The starting design was an 88-residue helical minibinder against MGME1, the human mitochondrial genome maintenance exonuclease.

Target: VPQNWFPIFNPERSDKPNASDPSVPLKIPLQRNVIPSVTRVLQQTMTKQQVFLLERWKQRMILELGEDGFKEYTSNVFLQGKRFHEALESILSPQETLKERDENLLKSGYIESVQHILKDVSGVRALESAVQHETLNYIGLLDCVAEYQGKLCVIDWKTSEKPKPFIQSTFDNPLQVVAYMGAMNHDTNYSFQVQCGLIVVAYKDGSPAHPHFMDAELCSQYWTKWLLRLEEYTEKKKNQ

Starting binder: SPERLEEIIRKLEEAVKLFEEGKIEEALDILWEVLEELLELIEETGDLELYEILLRVFEALDLIDEGRPEEAIRILEEAIRRLEELIE

Folding the sequences together gives this model.
């Protein structure tokens, strides 16, 4: 039970954006990082199971590929993820013209993988947009805020080389989503709030991506876990 | 620590039952709890048999994600038998 509880939702904000919403999604720039990011907090507070899995995977890959091969492999995975997010921002942005789209960027298994999800996404409100929780003192860069099957969601796009058909297999992704949601809902750069989340896991071979929808109740449950991780992070930094 | 091993066995038996009933997400929640407790026991005891059992439970998780639940159940049932032998 966190000692410094704070609500994920803001009762003073509408959960239904104005019908005359602007045609351009918000893209709040990331400010100088004097406070921790969501991903930094999560990386520094990994569970024992997560650490064990990561270390075992790392040792197996180094045994198979060598240290230099492992470094090259991880660099390629990072690059693929970056290109995937760039492609999605381009696809979802109304400012992109067909003439300006790089067809090679759009021709990837990951993009094929998410096509069936994208058909259900509409009303994009934010893309690659910074959030800050001024009270709890953390920042993040959310991927997307849009409607998914009629529900306004914070959407987080992930690539994976293994199938993730169950939310239990997505590790800290639900915490990342609710941390962004809670920050956005209390950030003065945003005039509305979001109560639902979506994790979309995409696959390199083009297999259908797995969506993991999070209703408000599930978001509240993960929010409590996020607050505990943030509290753990803060305590570790006091003892350094 | 026979009591902690008995609790792990009970949780694994419940997870198997839930997998057989098609309640996959509830079973996965239980398996992650089992992994946490096994890691704590391994840290306390250095028991290599518990380490091997841990690895089998992780393998079962992978099989569930791959759509191979019958194979995962067989692995978990063997893990239960190995844990029961440790109590005796």
């Amino acid at each position: 039970v966190p000692q410094n509880w704070f609500p994920i939702f803001n009762p003073e904000r509408s959960d239904k954006p104005n019908a005359s919403d602007p045609s351009v999604p918000l893209k709040i720039p990331l400010q100088r990082n004097v406070i921790p990011s969501v991903t930094r907090v999560l990386q520094q507070t990994m569970t024992k199971q997560q650490v064990f899995l990561l270390e075992r995977w790392k040792q197996r890959m180094i045994l198979e590929l060598g240290e230099d091969g492992f470094k090259e492999y991880t660099s390629n995975v990072f690059l693929q993820g970056k290109r995937f997010h760039e492609a999605l921002e381009s696809i979802l942005s109304p400012q992109e013209t067909l003439k300006e789209r790089d067809e090679n960027l759009l021709k990837s298994g990951y993009i094929e993988s998410v096509q069936h999800i994208l058909k259900d996404v509409s009303g994009v409100r934010a893309l690659e947009s910074a959030v800050q929780h001024e009270t709890l003192n953390y920042i993040g860069l959310l991927d997307c805020v849009a409607e998914y099957q009629g529900k306004l969601c914070v959407i987080d796009w992930k690539t994976s080389e293994k199938p993730k058909p169950f939310i239990q297999s997505t590790f800290d992704n639900p915490l990342q989503v609710v941390a962004y949601m809670g920050a956005m809902n209390h950030d003065t750069n945003y005039s509305f709030q979001v109560q639902c989340g979506l994790i979309v896991v995409a696959y390199k071979d083009g297999s259908p991506a797995h969506p993991h929808f999070m209703d408000a109740e599930l978001c509240s449950q993960y929010w409590t876990k996020w607050l505990l991780r943030l509290e753990e992070y803060t305590e570790k930094k006091k003892n350094q | 620590s026979p009591e902690r091993l008995e609790e792990i066995i009970r949780k694994l038996e419940e997870a198997v039952k839930l997998f057989e009933e098609g309640k996959i997400e509830e079973a996965l929640d239980i398996l992650w709890e089992v992994l946490e407790e096994l890691l704590e026991l391994i840290e306390e005891t250095g028991d290599l048999e518990l380490y091997e059992i841990l690895l089998r439970v992780f393998e079962a998780l992978d099989l569930i994600d791959e759509g191979r639940p019958e194979e995962a159940i067989r692995i978990l049932e063997e893990a239960i038998r190995r844990l029961e032998e440790l109590i005796e």

Binder helices 2 and 3 lay across two target patches: a helix bearing K48, Q49, F52, L53 and R56, and a stretch of loop and short helix from K162 to F171. All structures and binding effects here are model predictions, and experiments might show otherwise. Every change was made in the binder, and "the parent" means the best design at that point.

### Variant 1: E25K+D65I

E25 rested against target F166 and Q168, while D65 touched target P165 and hydrogen-bonded to S169. Replacing both was a large predicted loss, with no reliable placement of the binder. Losing the hydrogen bond or reversing the charge could have been responsible.

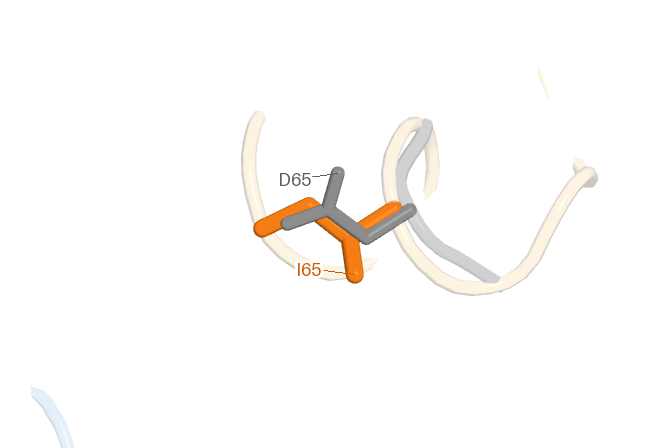
D65I, with the old binder overlaid on the new pose, the old side chain gray and the new orange; target residues, blue in close-ups, are too distant to appear. The close-ups each come from a single predicted structure, whose polar contacts are dashed; the description keeps to bonds found in a majority of the models.

### Variant 2: L48P+L55Y

Binder L48 had no consistent target contact, whereas L55 lay against target F52 and R56. This variant ranked far worse, and its pose was uncertain. Tyrosine may have been too bulky for the space at 55.

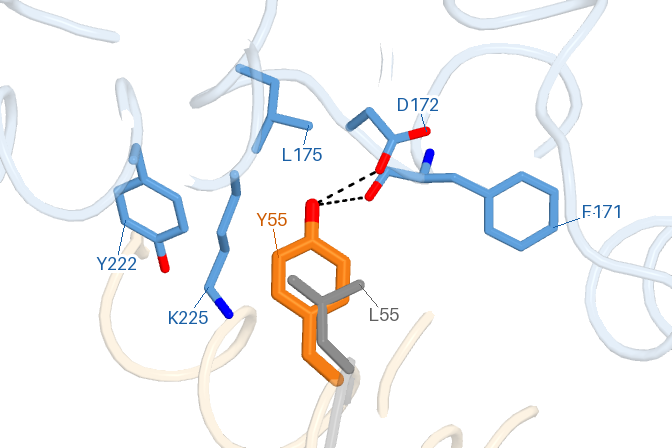
L55Y, with the old binder overlaid on the new pose, beside target F171, D172, L175, Y222 and K225.

### Variant 3: L48P+D62E

The same proline came with a change at D62, which grazed target K162. Predicted binding was essentially unchanged, so neither was kept. E62 formed a salt bridge with K162 to no evident benefit. Tolerance of the proline here pointed to L55Y as the problem in variant 2.

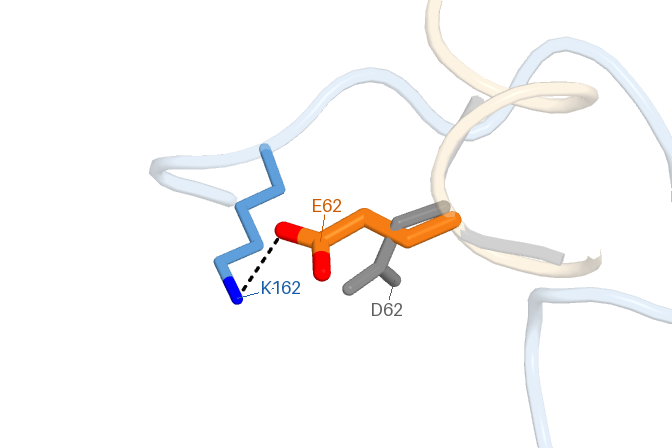
D62E beside target K162.

### Variant 4: L39M+L48P

L39 touched target K48, Q49 and F52, while binder L48 lay outside the interface. The pair ranked slightly better and became the parent. M39 kept K48 and F52 but lost Q49, and P48 made no lasting contact, leaving the small gain unexplained.

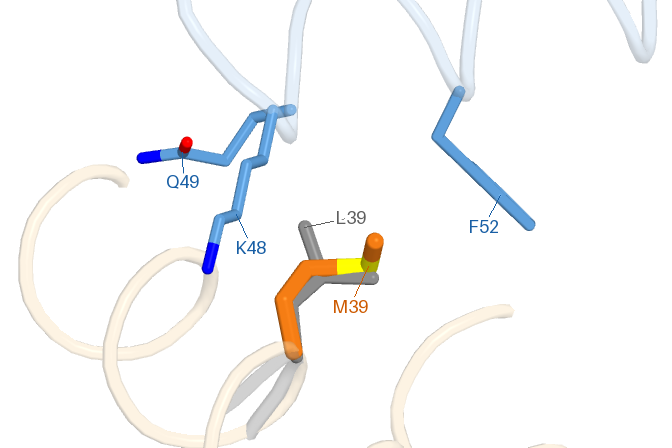
L39M with target K48, Q49 and F52.

### Variant 5: E25W+W32Q+L55W+F58Y+D65N

In the parent, E25 touched target Q168, and W32 met target Q49 and F171 and hydrogen-bonded to the Q168 backbone. L55 and F58 together covered target F52, L53 and R56, while D65 engaged target P165 and S169. The combination was computed to be strongly unfavorable and gave no dependable pose. Disturbing both patches was probably too much, though no single change could be blamed.

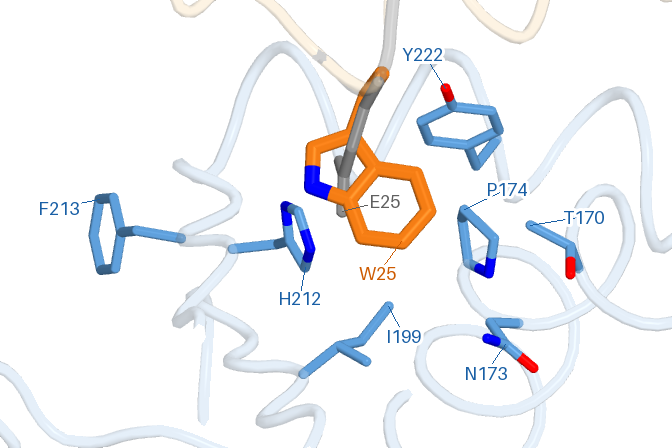
E25W, with the old binder overlaid on the new pose, near target residues including T170, N173, H212 and F213.

### Variant 6: L28Y+E59D

L28 sat against target F166 and Q168, and E59 had no regular partner. Predicted binding was reduced. Y28 retained both contacts and added a hydrogen bond to target S169, binder W32 gained a backbone hydrogen bond with target Q49, and D59 stayed free. Accommodating the larger, more polar ring may have cost more than those bonds returned.

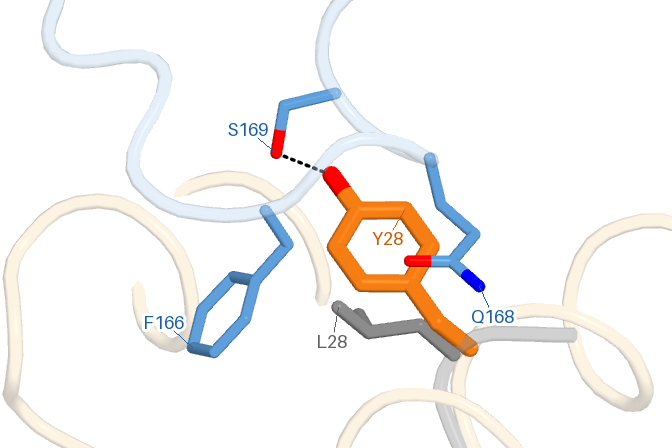
L28Y with target F166, Q168 and S169.

### Variant 7: I24P+M39L+F58M+E59D+E66Y

I24 touched target F166, M39 met target K48 and F52, and F58 lay on target F52 and L53. E59 was unengaged, and E66 only brushed target P163. The result was a slight predicted gain, and all five changes were carried forward.

P24 kept F166, the restored L39 met target Q49 and F52, M58 additionally reached target R56, and Y66 settled against P163. D59 remained unengaged. Elsewhere, E25 regained target F166 and W32 its backbone hydrogen bond with Q49, while binder E43 and L55 lost their packing against K48 and F52, respectively. A more flexible side chain at 58 may have helped, but its effect was not isolated.

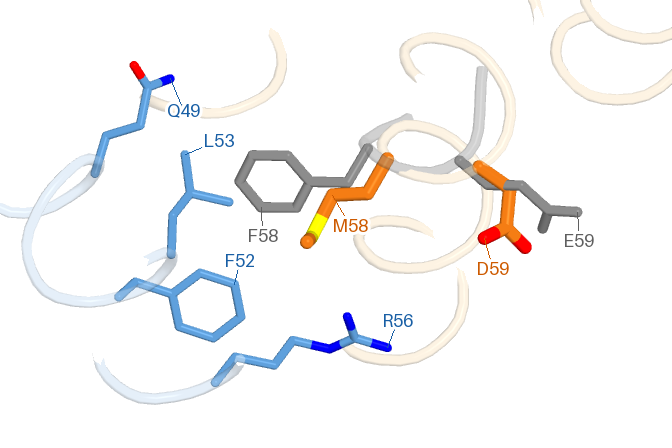
F58M+E59D with target Q49, F52, L53 and R56.

### Variant 8: P24I+D62E

P24 contacted target F166, and D62 by now had a salt bridge with target K162. The variant ranked level with the parent, which stayed. Both interactions survived, suggesting that the replacements did the same jobs.

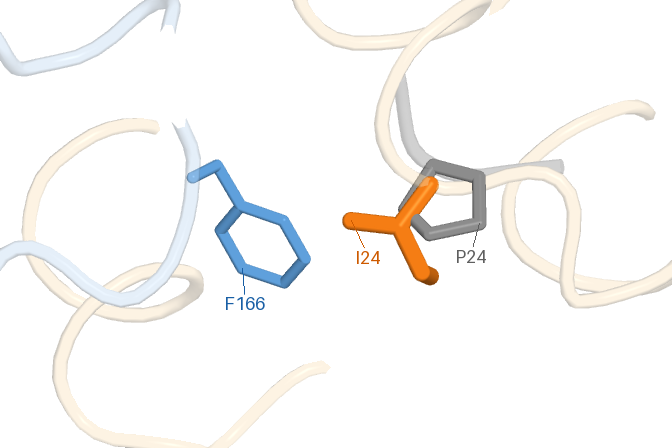
P24I beside target F166.

### Variant 9: P24I+L39I+E52L

P24 lay on target F166 and L39 on target Q49 and F52, while binder E52 had no stable contact. By the model, this variant was about as likely to bind, and it was set aside. Both isoleucines inherited the existing contacts and binder L52 gained none, so the hydrophobic coverage was probably similar.

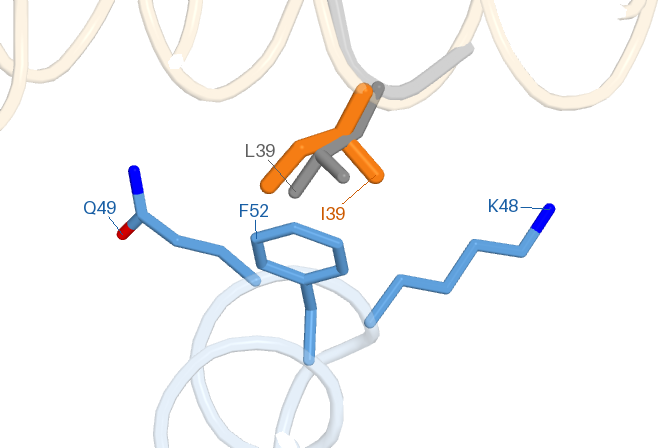
L39I with target K48, Q49 and F52.

### Variant 10: L35M+M58I+L61M

L35 touched target Q49, M58 spanned target F52, L53 and R56, and L61 made no persistent target contact. Predicted binding improved greatly, making this the new parent.

M35 reached L53 as well as Q49, I58 kept F52 and L53 but gave up R56, and M61 still had no steady partner. Binder E36 and L39 picked up target Q49 and K48, respectively. The longer methionine and compact, branched isoleucine plausibly fitted more snugly around the hydrophobic L53. M61 could also have helped through the binder's own packing, so the credit belonged to the set.

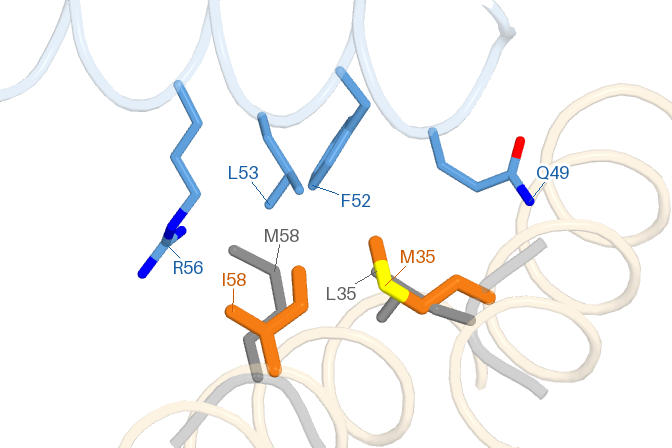
L35M+M58I with target Q49, F52, L53 and R56.

### Variant 11: L39I+Y66E

L39 contacted target K48, Q49 and F52, and Y66 leaned on target P163. The pair was computed to be roughly neutral and was not kept. I39 preserved its contacts, E66 scarcely reached P163, and binder E40 gained packing and a salt bridge with K48. These shifts were presumably small or offsetting.

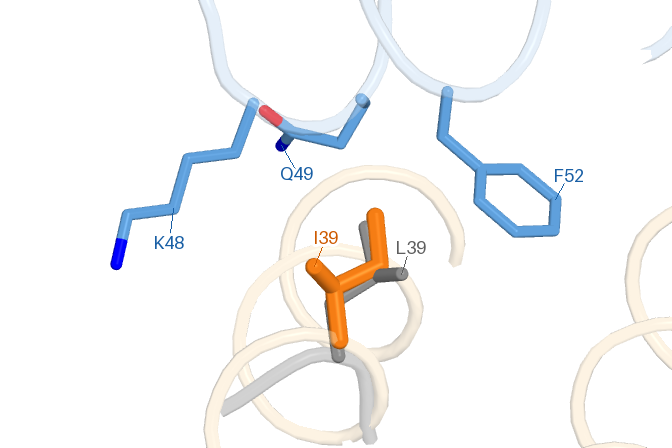
L39I beside target K48, Q49 and F52.

### Variant 12: Y66E

The tyrosine against target P163 was now replaced alone. Predicted binding hardly moved, and the parent stayed. E66 again only skimmed P163, and binder E40 again paired with target K48. The ring's contact with proline therefore seemed dispensable in this background.

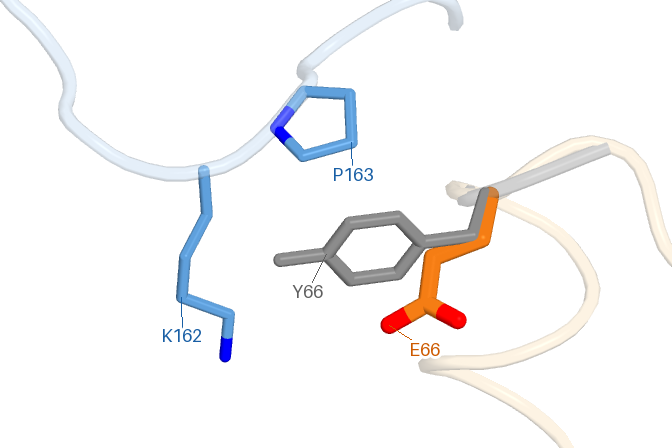
Y66E with target K162 and P163.

### Variant 13: E25N

E25 lay against target F166 and Q168. Asparagine ranked about the same and was not adopted. It lost F166 but stayed against Q168, adding hydrogen bonds that included a backbone one, while binder E40 formed a salt bridge with target K48. The polar contacts may merely have compensated for lost packing.

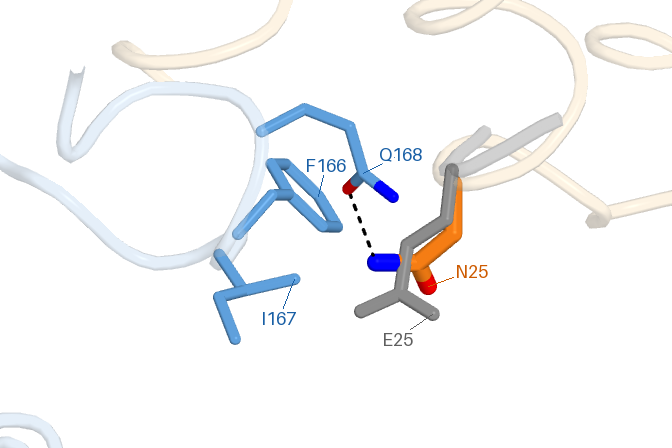
E25N with target F166, I167 and Q168.

### Variant 14: M61W+Y66E

M61 lacked a regular target partner, and Y66 touched target P163. There was no clear predicted gain or loss, so the parent remained.

W61 reached target Q168 and hydrogen-bonded to S169, while E66 kept little contact with P163. Binder W32 gained target Q50 but lost its bond to the Q168 backbone, and the salt bridge to target K48 passed from binder E43 to E40. The large ring apparently fitted, but with some interactions traded for others.

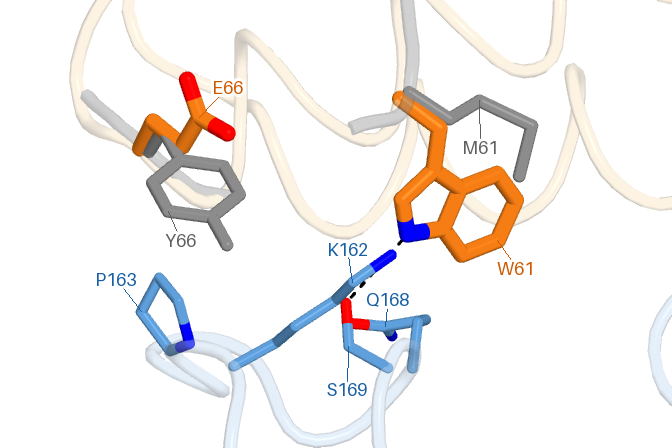
M61W+Y66E with target K162, P163, Q168 and S169.

### Variant 15: P24I

P24, resting on target F166, was returned to the starting isoleucine. Predicted binding was effectively unchanged, and proline was retained. I24 touched F166 too, suggesting that either nonpolar side chain sufficed.

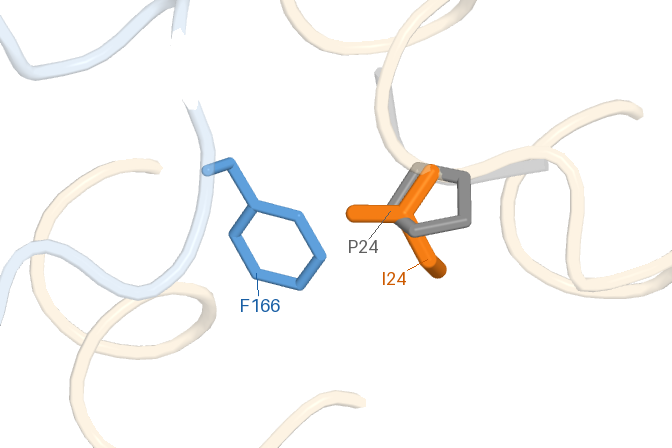
P24I next to target F166.

### The design and its interface

The best design overall was variant 10, which ranked far better than the start and had a confidently predicted interface. Relative to the start, it carried I24P+L35M+L48P+F58I+E59D+L61M+E66Y.

Final binder: SPERLEEIIRKLEEAVKLFEEGKPEEALDILWEVMEELLELIEETGDPELYEILLRVIDAMDLIDYGRPEEAIRILEEAIRRLEELIE

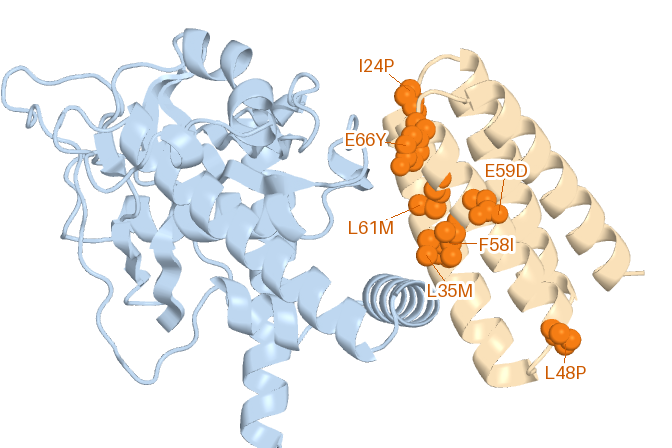
The final complex, with the target pale blue, the binder pale orange and side chains that differ from the start as orange spheres.

The predictions favor close hydrophobic packing around target Q49, F52 and L53. This comes from binder M35 and I58, introduced together with M61, and from Y51, L54, L55 and leucine or isoleucine at 39. Binder W32 bridges the two patches. Against target F166 and Q168, the favored arrangement has leucine at 28, proline or isoleucine at 24, and glutamate or asparagine at 25, with D65 bonding to target S169. Acidic binder residues complement target K48 and K162, while positions 61 and 66 allow some latitude.

The predictions argue against tyrosine at 28 and probably against large aromatics at 55. Replacing W32 or D65, or putting lysine or tryptophan at 25, also looks risky, though these changes were only tried in combinations. Extra hydrogen bonds and salt bridges repeatedly came without a predicted gain, so side-chain fit appears the better guide on this target.